# Editing an antibody against a TonB-dependent receptor-like protein

The target is a TonB-dependent receptor-like protein from Pontibacter, possibly a single domain of it.

Target sequence: MKRLIFSLILAGCSLQAFAQQELIHPKEQQKQGMVPLPQPYIQINGQQIAQPSLALIKADNIESIDVLKDENATGKFGDKAKGGAILIKAKYTAEFSTMQDIYTLYRIPAAQQTLKVVINNKLVKDTNLILANLEQIEKVEVKKQDITAPVRWSLNDEEEFLHIIPKPQTKQ

Starting antibody variable domains: VH: QVQLKESGPGILQPSQTLSLTCSFSGFSLSTIRKAVSWIRQPSGKGLEWLAHINPNGQKYYNPSLKSRLKISKDTSNNQVFLKITSVDTADTATYYCVQFLIPYWGQGTSVTVSS VL: DIVLTQSPGSLAVSLGQRATISCRASESLESSGDTDLHWYQQKPGQPPKLLIYRVSNRASGIPDRFSGSGSRTDFTLTINPVEADDVATYYCQQINEEPDTFGAGTKLEIK

The two are predicted to dock like this:
């Protein structure tokens, strides 16, 4: 089971789906809104990243992934890793862009750079932890939250969010 | 180590469409994965931004020229294109393609619209 | 549109002296992070060459005698000491608000 899932991720499956299966309890326990689970500590080449950023990392840029659970994670990284730790080593050819780079490239005016950021329908708590491969970005746009969605990020129905929509991982 | 080379018609007549090509080469196989802008400079004058295209294909245009501009790309051939319709003598300039995020400029191609 | 006003339009500086070039934006160049205000050097018949990006960061291969500073509306390029190879026109550029705009340029000459 785990080796098959690991092989699918290496063959271009979503890095975010791999992380969820390796660290998170069965999908039923991961159903939205039921139990708040601690977020894993995630890094690429020693730099911490936001979990939603995993959807913007192209699997082809990954050399290796180490997963630490329980005391192995908290022993190394402390309380921030009580949800586990994911240690990603990127290929030396990988190029990563920050949130400021995304603001510049996608012509986000200063007034909209204070909006909360959503990647793949997940709210990002600290936008300074966003890293991306630009080729993994399908679309960048500003939208109001979807009030019909099971998870709401704001009590203000008119609040706008900056959405970064990832491309699906290629199978090739 | 990326190299950018602009090409265009050199000379054209008013009312024609100006077609420009930016070709990328070098060791980086991710050249087309970068954002590209077109910027022009009339002789002895300042610089004017025209258009921008991101790796995902989202496009941006200078609003003052938007109705006449079309930017596009061909990722398989590592090329970015700019078209400017209905040219006149005010479109005479050197045209540059510029790679982002750290701006890197091509050598430029001279375009003259003769009356 | 954001207008970038460079001053002076030209200046003559003796070798070894300090040159200071100003770029003033018609509106504050605010962003949540770095301000996208860049400086270029252009010599006749050549494309612009990036000197400074995001206000104060030297581009690769640019000597320490080039520096940038400023915030909001007021930005400065400093060349100290001026060398003969610095004879050129210098431009500022902003990418904070669409459309991207450039200053009109400042010509630097050796006295």
């Amino acid at each position: 089971m785990k080796r098959l899932i690991f092989s699918l991720i290496l063959a271009g499956c979503s890095l975010q789906a791999f992380a969820q299966q390796e660290l998170i309890h069965p999908k039923e326990q991961q159903k939205q809104g039921m139990v708040p689970l601690p977020q894993p500590y995630i890094q690429i080449n020693g730099q911490q990243i936001a979990q939603p950023s995993l959807a913007l990392i192209k699997a082809d840029n990954i050399e290796s992934i180490d997963v630490l659970k329980d005391e192995n994670a908290t022993g190394k990284f402390g309380d921030k890793a009580k949800g586990g730790a994911i240690l990603i080593k990127a290929k030396y050819t990988a190029e990563f862009s920050t949130m400021q780079d995304i603001y510049t490239l996608y012509r986000i005016p200063a007034a909209q750079q204070t909006l909360k950021v959503v990647i793949n329908n997940k709210l990002v708590k600290d936008t300074n932890l966003i890293l991306a491969n630009l080729e993994q970005i399908e679309k960048v746009e500003v939208k109001k939250q979807d009030i019909t969605a099971p998870v709401r990020w704001s009590l203000n129905d008119e609040e706008e969010f900056l959405h970064i929509i990832p491309k699906p991982q290629t199978k090739q | 180590q990326v190299q950018l080379k602009e090409s265009g018609p050199g000379i054209l007549q008013p009312s024609q469409t100006l077609s420009l090509t930016c070709s990328f080469s070098g060791f980086s196989l991710s050249t087309i994965r970068k954002a590209v802008s077109w910027i022009r400079q009339p002789s002895g004058k300042g610089l004017e931004w025209l258009a921008h295209i991101n790796p995902n294909g989202q496009k941006y245009y200078n609003p003052s020229l938007k109705s006449r501009l079309k930017i596009s790309k061909d990722t398989s051939n590592n090329q970015v294109f700019l078209k400017i319709t209905s040219v006149d003598t005010a479109d005479t300039a050197t045209y540059y393609c510029v790679q982002f995020l750290i701006p890197y400029w091509g050598q430029g191609t001279s375009v003259t619209v003769s009356s | 549109d954001i207008v970038l006003t460079q001053s002076p339009g030209s200046l003559a500086v003796s070798l070894g002296q300090r040159a200071t070039i100003s770029c003033r934006a018609s509106e504050s160049l605010e962003s949540s992070g770095d301000t996208d205000l860049h400086w270029y050097q252009q010599k006749p018949g050549q494309p612009p060459k990036l000197l400074i990006y995001r206000v104060s960061n030297r581009a690769s291969g640019i000597p320490d005698r080039f520096s940038g500073s400023g915030s909001r509306t007021d930005f400065t390029l400093t060349i100290n000491p001026v060398e003969a190879d610095d004879v050129a026109t210098y431009y500022c550029q902003q990418i904070n608000e669409e459309p991207d705009t450039f200053g009109a340029g400042t010509k630097l000459e050796i006295k």

Numbering runs sequentially along each chain. The site centres on the target's largely helical stretch from Gln100 to Gln113, where Leu105 and Tyr106 offer nonpolar surface between the charges of Asp101 and Arg107. Target Glu95 and the segment from Leu134 to Val140 extend it.

All structures and binding outcomes here are computed predictions, not measurements. Each round edits the incumbent, the best design so far.

## Round 1: light-chain Asp36Glu and Asp100Leu

Swapped into the incumbent, light-chain Asp36Glu and Asp100Leu are predicted to impair binding greatly. Light-chain Asp36 hydrogen-bonds to target Thr104, and light-chain Asp100 forms a salt bridge with target Arg107. Lengthening one and removing the other's charge could disrupt both contacts, but the variant has no reliable pose to inspect. The starting design stays.

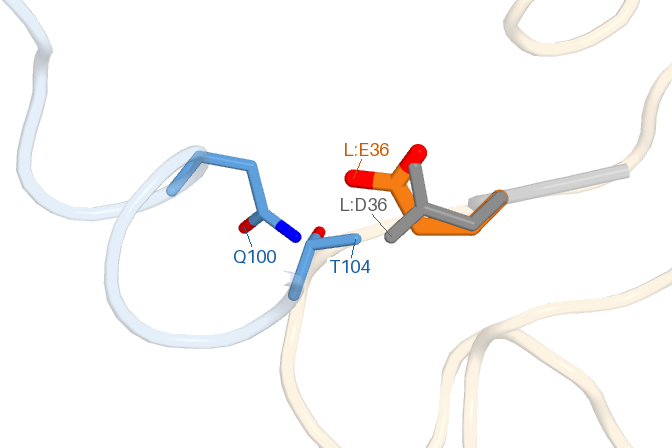
Light-chain Asp36Glu overlaid on the earlier pose, with the old side chain gray, the new one orange, and target Gln100 and Thr104 blue. Throughout, dashed lines are the polar contacts of just the one model drawn; the text follows the consensus of the predictions, so the two can differ.

## Round 2: light-chain Ser32Asp and Asp36Gly

With light-chain Ser32Asp and Asp36Gly, binding is expected to be far looser. Light-chain Ser32 hydrogen-bonds to target Gln113, and aspartate adds a charge there, while glycine deletes the side chain that meets target Thr104. Either could be costly, though the new placement is uncertain. Neither is kept.

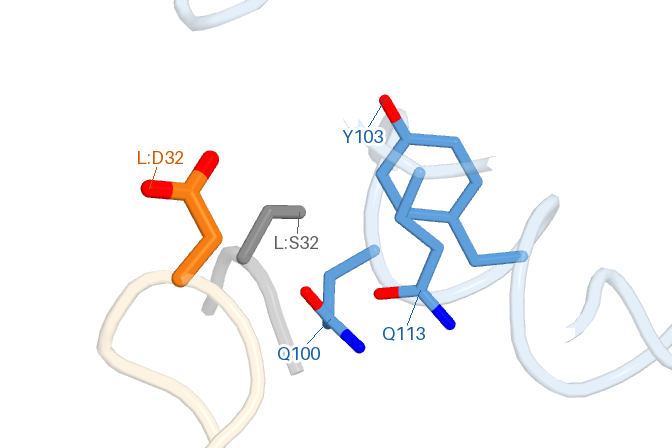
Light-chain Ser32Asp with target Gln100, Tyr103 and Gln113.

## Round 3: heavy-chain His52Arg and light-chain Ile95Tyr

Between the incumbent and the variant with heavy-chain His52Arg and light-chain Ile95Tyr, the better predicted binder is the incumbent. The histidine hydrogen-bonds to the target's Leu105 backbone and Arg107. Arginine loses both bonds and puts a positive charge beside target Arg107. That probably outweighs the tyrosine's added packing against target Thr104 and Arg107.

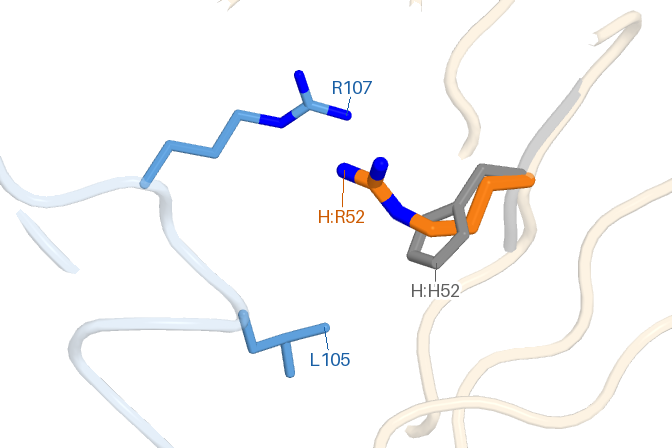
Heavy-chain His52Arg with target Leu105 and Arg107, the old binder overlaid on the new pose.

## Round 4: heavy-chain Leu101Gly and light-chain Glu30Tyr

The short version for heavy-chain Leu101Gly with light-chain Glu30Tyr: worse predicted binding. The leucine rests against target Asp101 and Leu105, whereas glycine makes no lasting contact. Light-chain position 30 only grazes target Ala110 either way. Lost leucine packing therefore seems the likelier cause, although contacts also shift elsewhere. The incumbent stands.

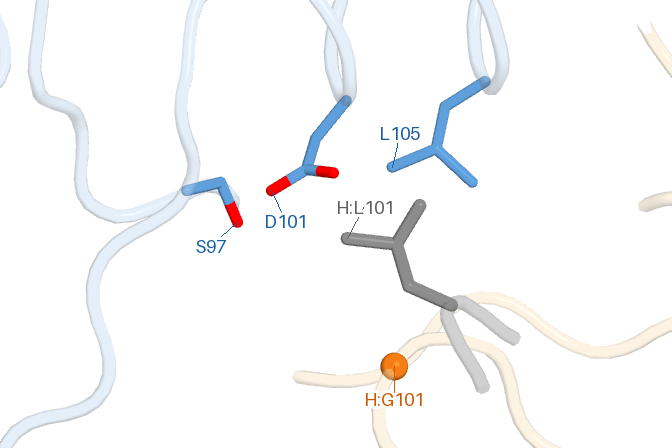
Heavy-chain Leu101Gly with target Ser97, Asp101 and Leu105.

## Round 5: heavy-chain Tyr60Phe and Leu101Tyr

Heavy-chain Tyr60Phe with Leu101Tyr versus the incumbent: much weaker modelled binding. Phenylalanine lacks the hydroxyl with which heavy-chain Tyr60 can bond to the target's Tyr106 backbone, and a tyrosine may be too bulky for the leucine's place. No dependable pose emerges to separate these explanations, and both edits are dropped.

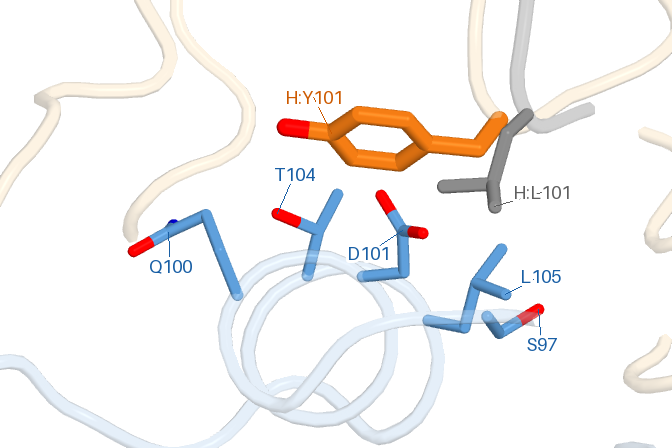
Heavy-chain Leu101Tyr with target Asp101, Thr104 and Leu105.

## Round 6: heavy-chain Asn56Gln and light-chain Glu98Asp

Introducing heavy-chain Asn56Gln and light-chain Glu98Asp sharply impairs predicted binding. The asparagine hydrogen-bonds to the target's Tyr106 and Glu138 backbone, while the glutamate only brushes target Arg107. Glutamine's extra carbon could misplace the amide, though the variant's geometry is unresolved. Neither edit is retained.

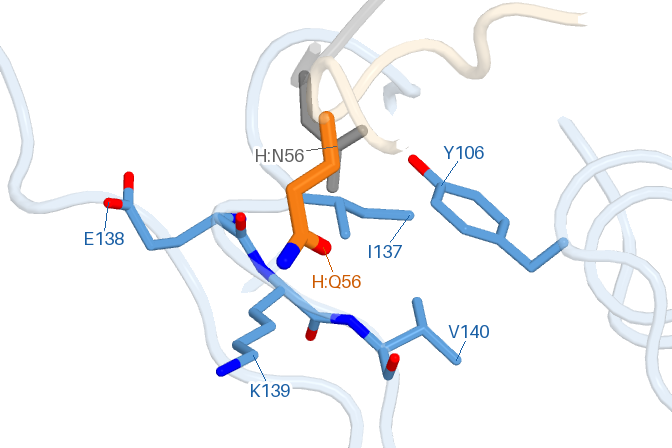
Heavy-chain Asn56Gln overlaid on the earlier pose, with target Tyr106, Glu138 and Val140.

## Round 7: heavy-chain Ser37Ala and Tyr60Lys

The heavy-chain Ser37Ala and Tyr60Lys variant is expected to bind far more loosely. The serine hardly reaches target Arg107, but the tyrosine lies against target Tyr106 and Arg107. Lysine replaces that ring with a charge the arginine might repel. The variant cannot be placed confidently, and the incumbent remains.

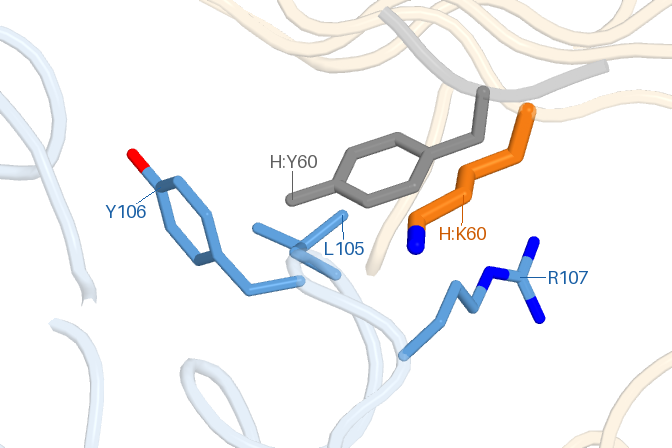
Heavy-chain Tyr60Lys with target Leu105, Tyr106 and Arg107.

## Round 8: heavy-chain Lys34His and His52Lys

Of the incumbent and the heavy-chain Lys34His and His52Lys variant, prediction strongly prefers the incumbent. Heavy-chain Lys34 forms a salt bridge with target Glu95, which a mostly neutral histidine would struggle to keep. The second edit again risks a positive charge beside target Arg107. Without a trustworthy pose, both remain inferences.

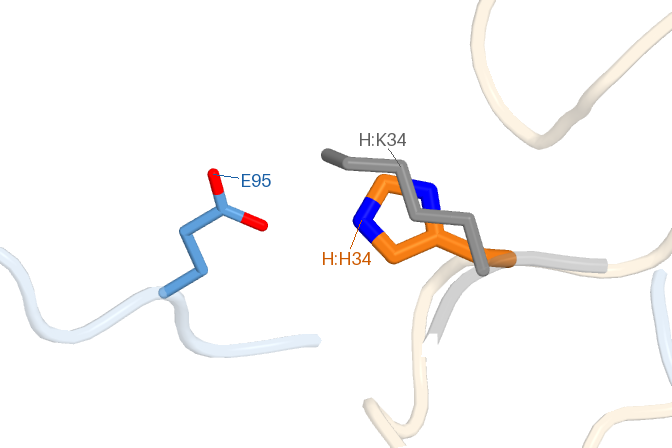
Heavy-chain Lys34His overlaid on the earlier pose, with target Glu95.

## Round 9: heavy-chain Leu101Phe and light-chain Arg54Met

In brief, heavy-chain Leu101Phe with light-chain Arg54Met gives far worse computed binding. Both original residues meet target Asp101, leucine by packing and arginine through a salt bridge. Methionine cannot pair with that charge, and phenylalanine may crowd the helix, though no clear arrangement emerges. Both are discarded.

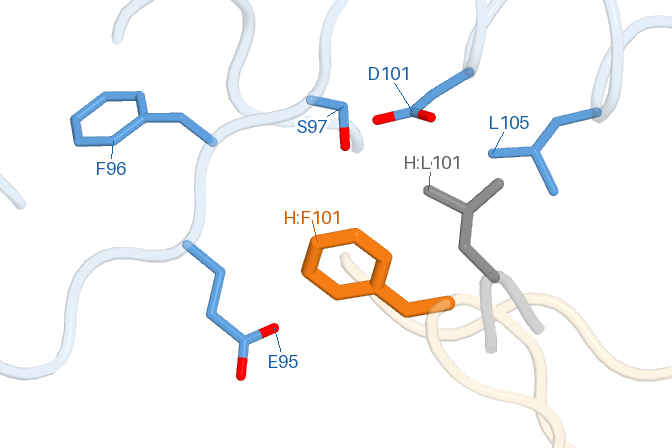
Heavy-chain Leu101Phe overlaid on the earlier pose, with target Phe96, Asp101 and Leu105.

## Round 10: heavy-chain Arg33Ala and Phe100Arg

Heavy-chain Arg33Ala with Phe100Arg against the incumbent: far weaker in prediction. Alanine removes a like charge near target Lys58 but gives up a salt bridge to target Glu135. The new arginine brings charge where phenylalanine skims the target's nonpolar Leu105. Either might hurt, but the pose is uncertain. The incumbent holds.

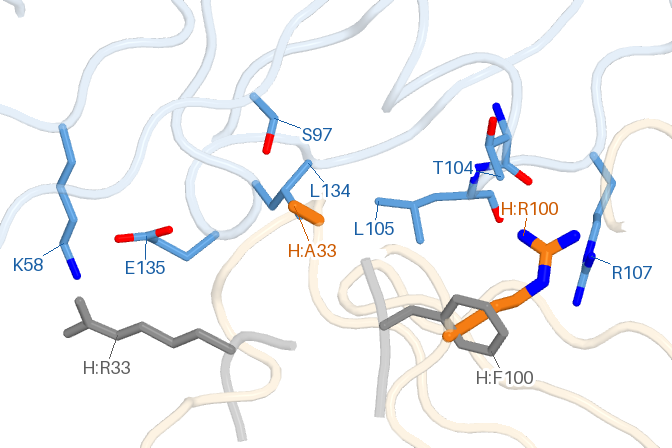
Heavy-chain Arg33Ala and Phe100Arg overlaid on the earlier pose, with target Lys58, Leu105, Arg107 and Glu135.

## Round 11: heavy-chain Tyr60Phe and Leu101Pro

Placed in the incumbent, heavy-chain Tyr60Phe and Leu101Pro severely impair modelled binding. The hydroxyl facing the target's Tyr106 backbone goes again, and proline may bend the loop that presents leucine to target Leu105. There is no reliable structure to confirm this, and neither edit carries forward.

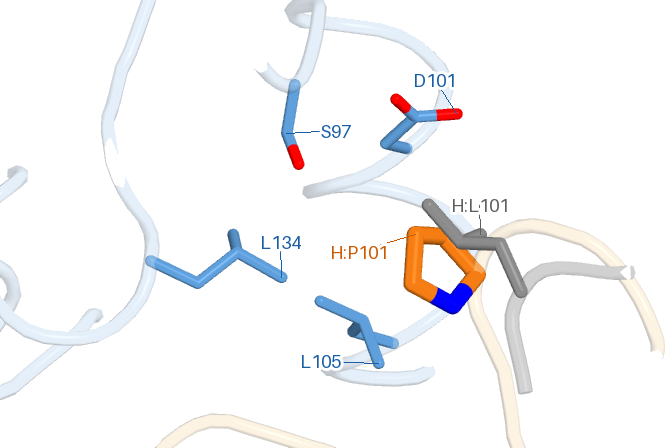
Heavy-chain Leu101Pro with target Asp101, Leu105 and Leu134.

## Round 12: heavy-chain Gln58Phe and light-chain Gly33Gln

With heavy-chain Gln58Phe and light-chain Gly33Gln, predicted binding is much looser. Phenylalanine cannot reproduce the original glutamine's hydrogen bond to the target's Val140 backbone. The glycine's backbone bonds to target Gln100, perhaps in a shape that larger residues resist. The variant's placement is unclear, and both edits are set aside.

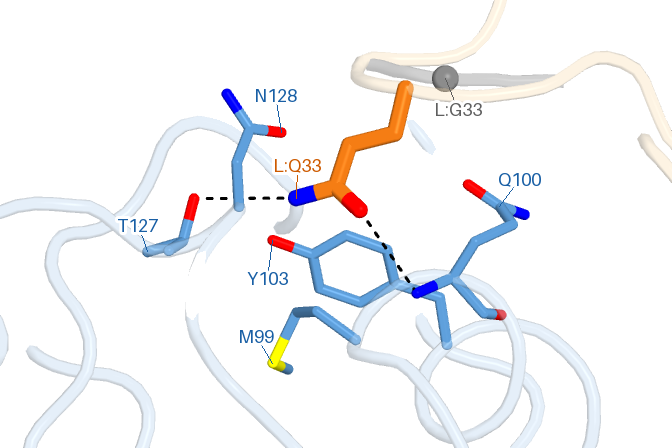
Light-chain Gly33Gln with target Gln100, Tyr103 and Asn128.

## Round 13: heavy-chain Asn56Gln and Tyr60Phe

Between the incumbent and the heavy-chain Asn56Gln and Tyr60Phe variant, the incumbent is the better modelled binder. Glutamine still touches target Tyr106 but trades its predecessor's hydrogen bonds for one to the target's Val140 backbone. Phenylalanine keeps target Arg107 and loses Tyr106, and the salt bridge to target Glu95 also disappears.

This disturbed polar network may explain the decline. Its smaller size suggests that the partner edits contribute in rounds 5, 6 and 11.

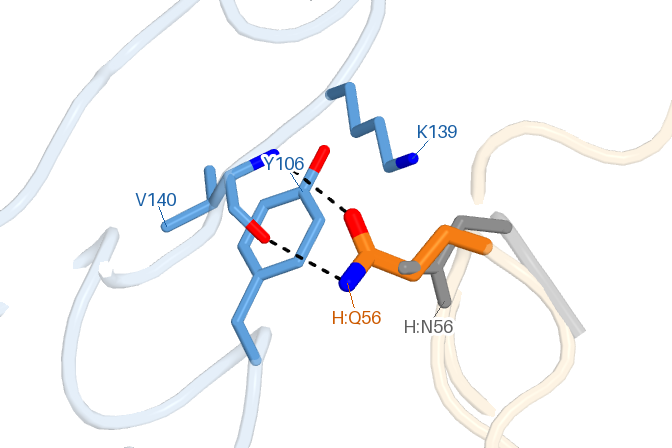
Heavy-chain Asn56Gln with target Tyr106, Lys139 and Val140, the old binder overlaid on the new pose.

## Round 14: heavy-chain Ser30Met and light-chain Ser32Ala

The short version for heavy-chain Ser30Met with light-chain Ser32Ala: better predicted binding. Alanine gives up serine's side-chain bond to target Gln113, keeps the backbone bond, and settles against target Tyr103. Heavy-chain position 30 goes from grazing target Glu95 to no steady contact. The methyl group against an aromatic ring is a plausible benefit, but neither edit is tested alone. Both enter the incumbent.

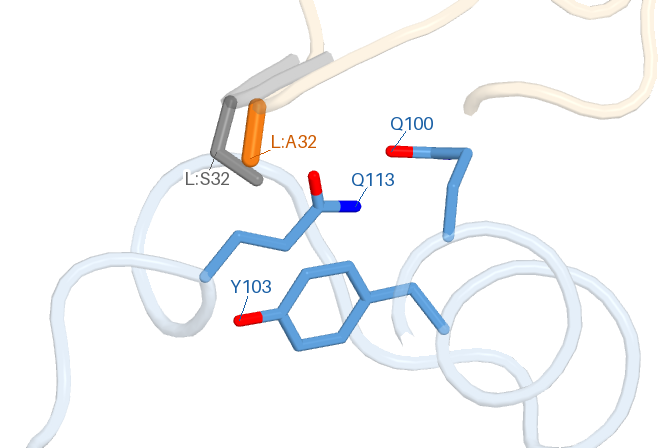
Light-chain Ser32Ala with target Gln100, Tyr103 and Gln113.

## Round 15: light-chain Gly33His and Arg54Glu

Light-chain Gly33His with Arg54Glu versus the new incumbent: far weaker computed binding. Glutamate reverses the charge that pairs with target Asp101, probably turning attraction into repulsion, and histidine adds bulk where glycine bonds to target Gln100. No convincing pose results, and neither edit is adopted.

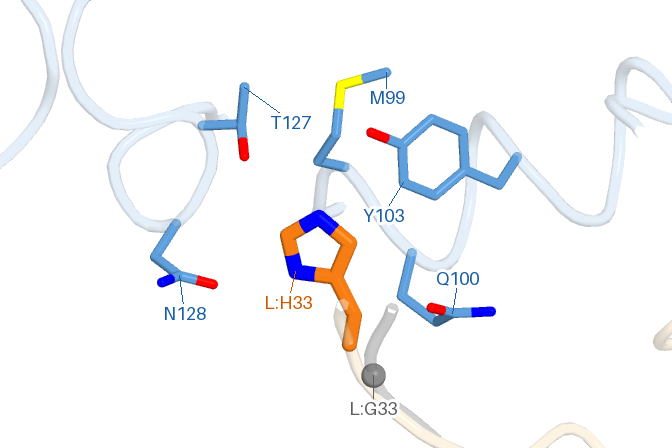
Light-chain Gly33His with target Gln100, Tyr103 and Asn128.

## Round 16: light-chain Ser31Thr and Glu97Tyr

Swapped into the incumbent, light-chain Ser31Thr and Glu97Tyr boost predicted binding. Threonine presses against target Gln100, which serine only brushes. Tyrosine lies against target Ala110, replacing glutamate's contact with target Pro109 and bond to the Ala110 backbone.

Elsewhere, hydrogen bonds form to target Asn61 and Arg107, while light-chain Ala32 loses its contacts with target Tyr103 and Gln113. The gain may reflect either edit's packing or this wider adjustment. Both edits are kept.

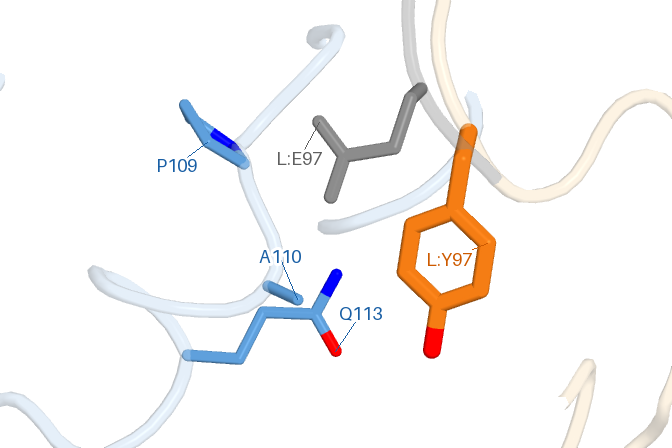
Light-chain Glu97Tyr with target Pro109, Ala110 and Gln113.

## The resulting design

The best design carries heavy-chain Ser30Met and light-chain Ser31Thr, Ser32Ala and Glu97Tyr. It is predicted to bind far better than the start, with a confidently modelled interface.

Final sequences: VH: QVQLKESGPGILQPSQTLSLTCSFSGFSLMTIRKAVSWIRQPSGKGLEWLAHINPNGQKYYNPSLKSRLKISKDTSNNQVFLKITSVDTADTATYYCVQFLIPYWGQGTSVTVSS VL: DIVLTQSPGSLAVSLGQRATISCRASESLETAGDTDLHWYQQKPGQPPKLLIYRVSNRASGIPDRFSGSGSRTDFTLTINPVEADDVATYYCQQINYEPDTFGAGTKLEIK

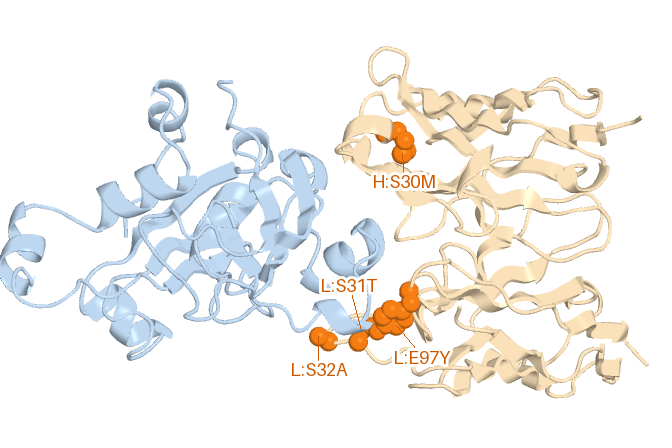
The final complex, with the target pale blue, the binder pale orange and the changed side chains as orange spheres.

## What this target wants

The predictions favor preserving the core around target Leu105, Tyr106 and Arg107: histidine at heavy-chain 52, short amides at 54 and 56, glutamine at 58, tyrosine at 60 and leucine at 101. They also favor complementary charges, with heavy-chain Arg33 and Lys34 facing target Glu135 and Glu95, and light-chain Arg54 and Asp100 facing target Asp101 and Arg107.

Room for predicted gains appears at the edges, with small uncharged side chains at light-chain 31 and 32 and an aromatic one at 97. Heavy-chain Met30 accompanies these without a contact to explain any benefit.

Because every edit comes paired, rules for single positions remain inferences. Still, the predictions argue against removing salt bridges, putting positive charge near target Arg107, replacing light-chain Gly33, or exchanging heavy-chain Leu101 for glycine, proline or an aromatic residue. In the core, they disfavor even an added carbon combined with a missing hydroxyl.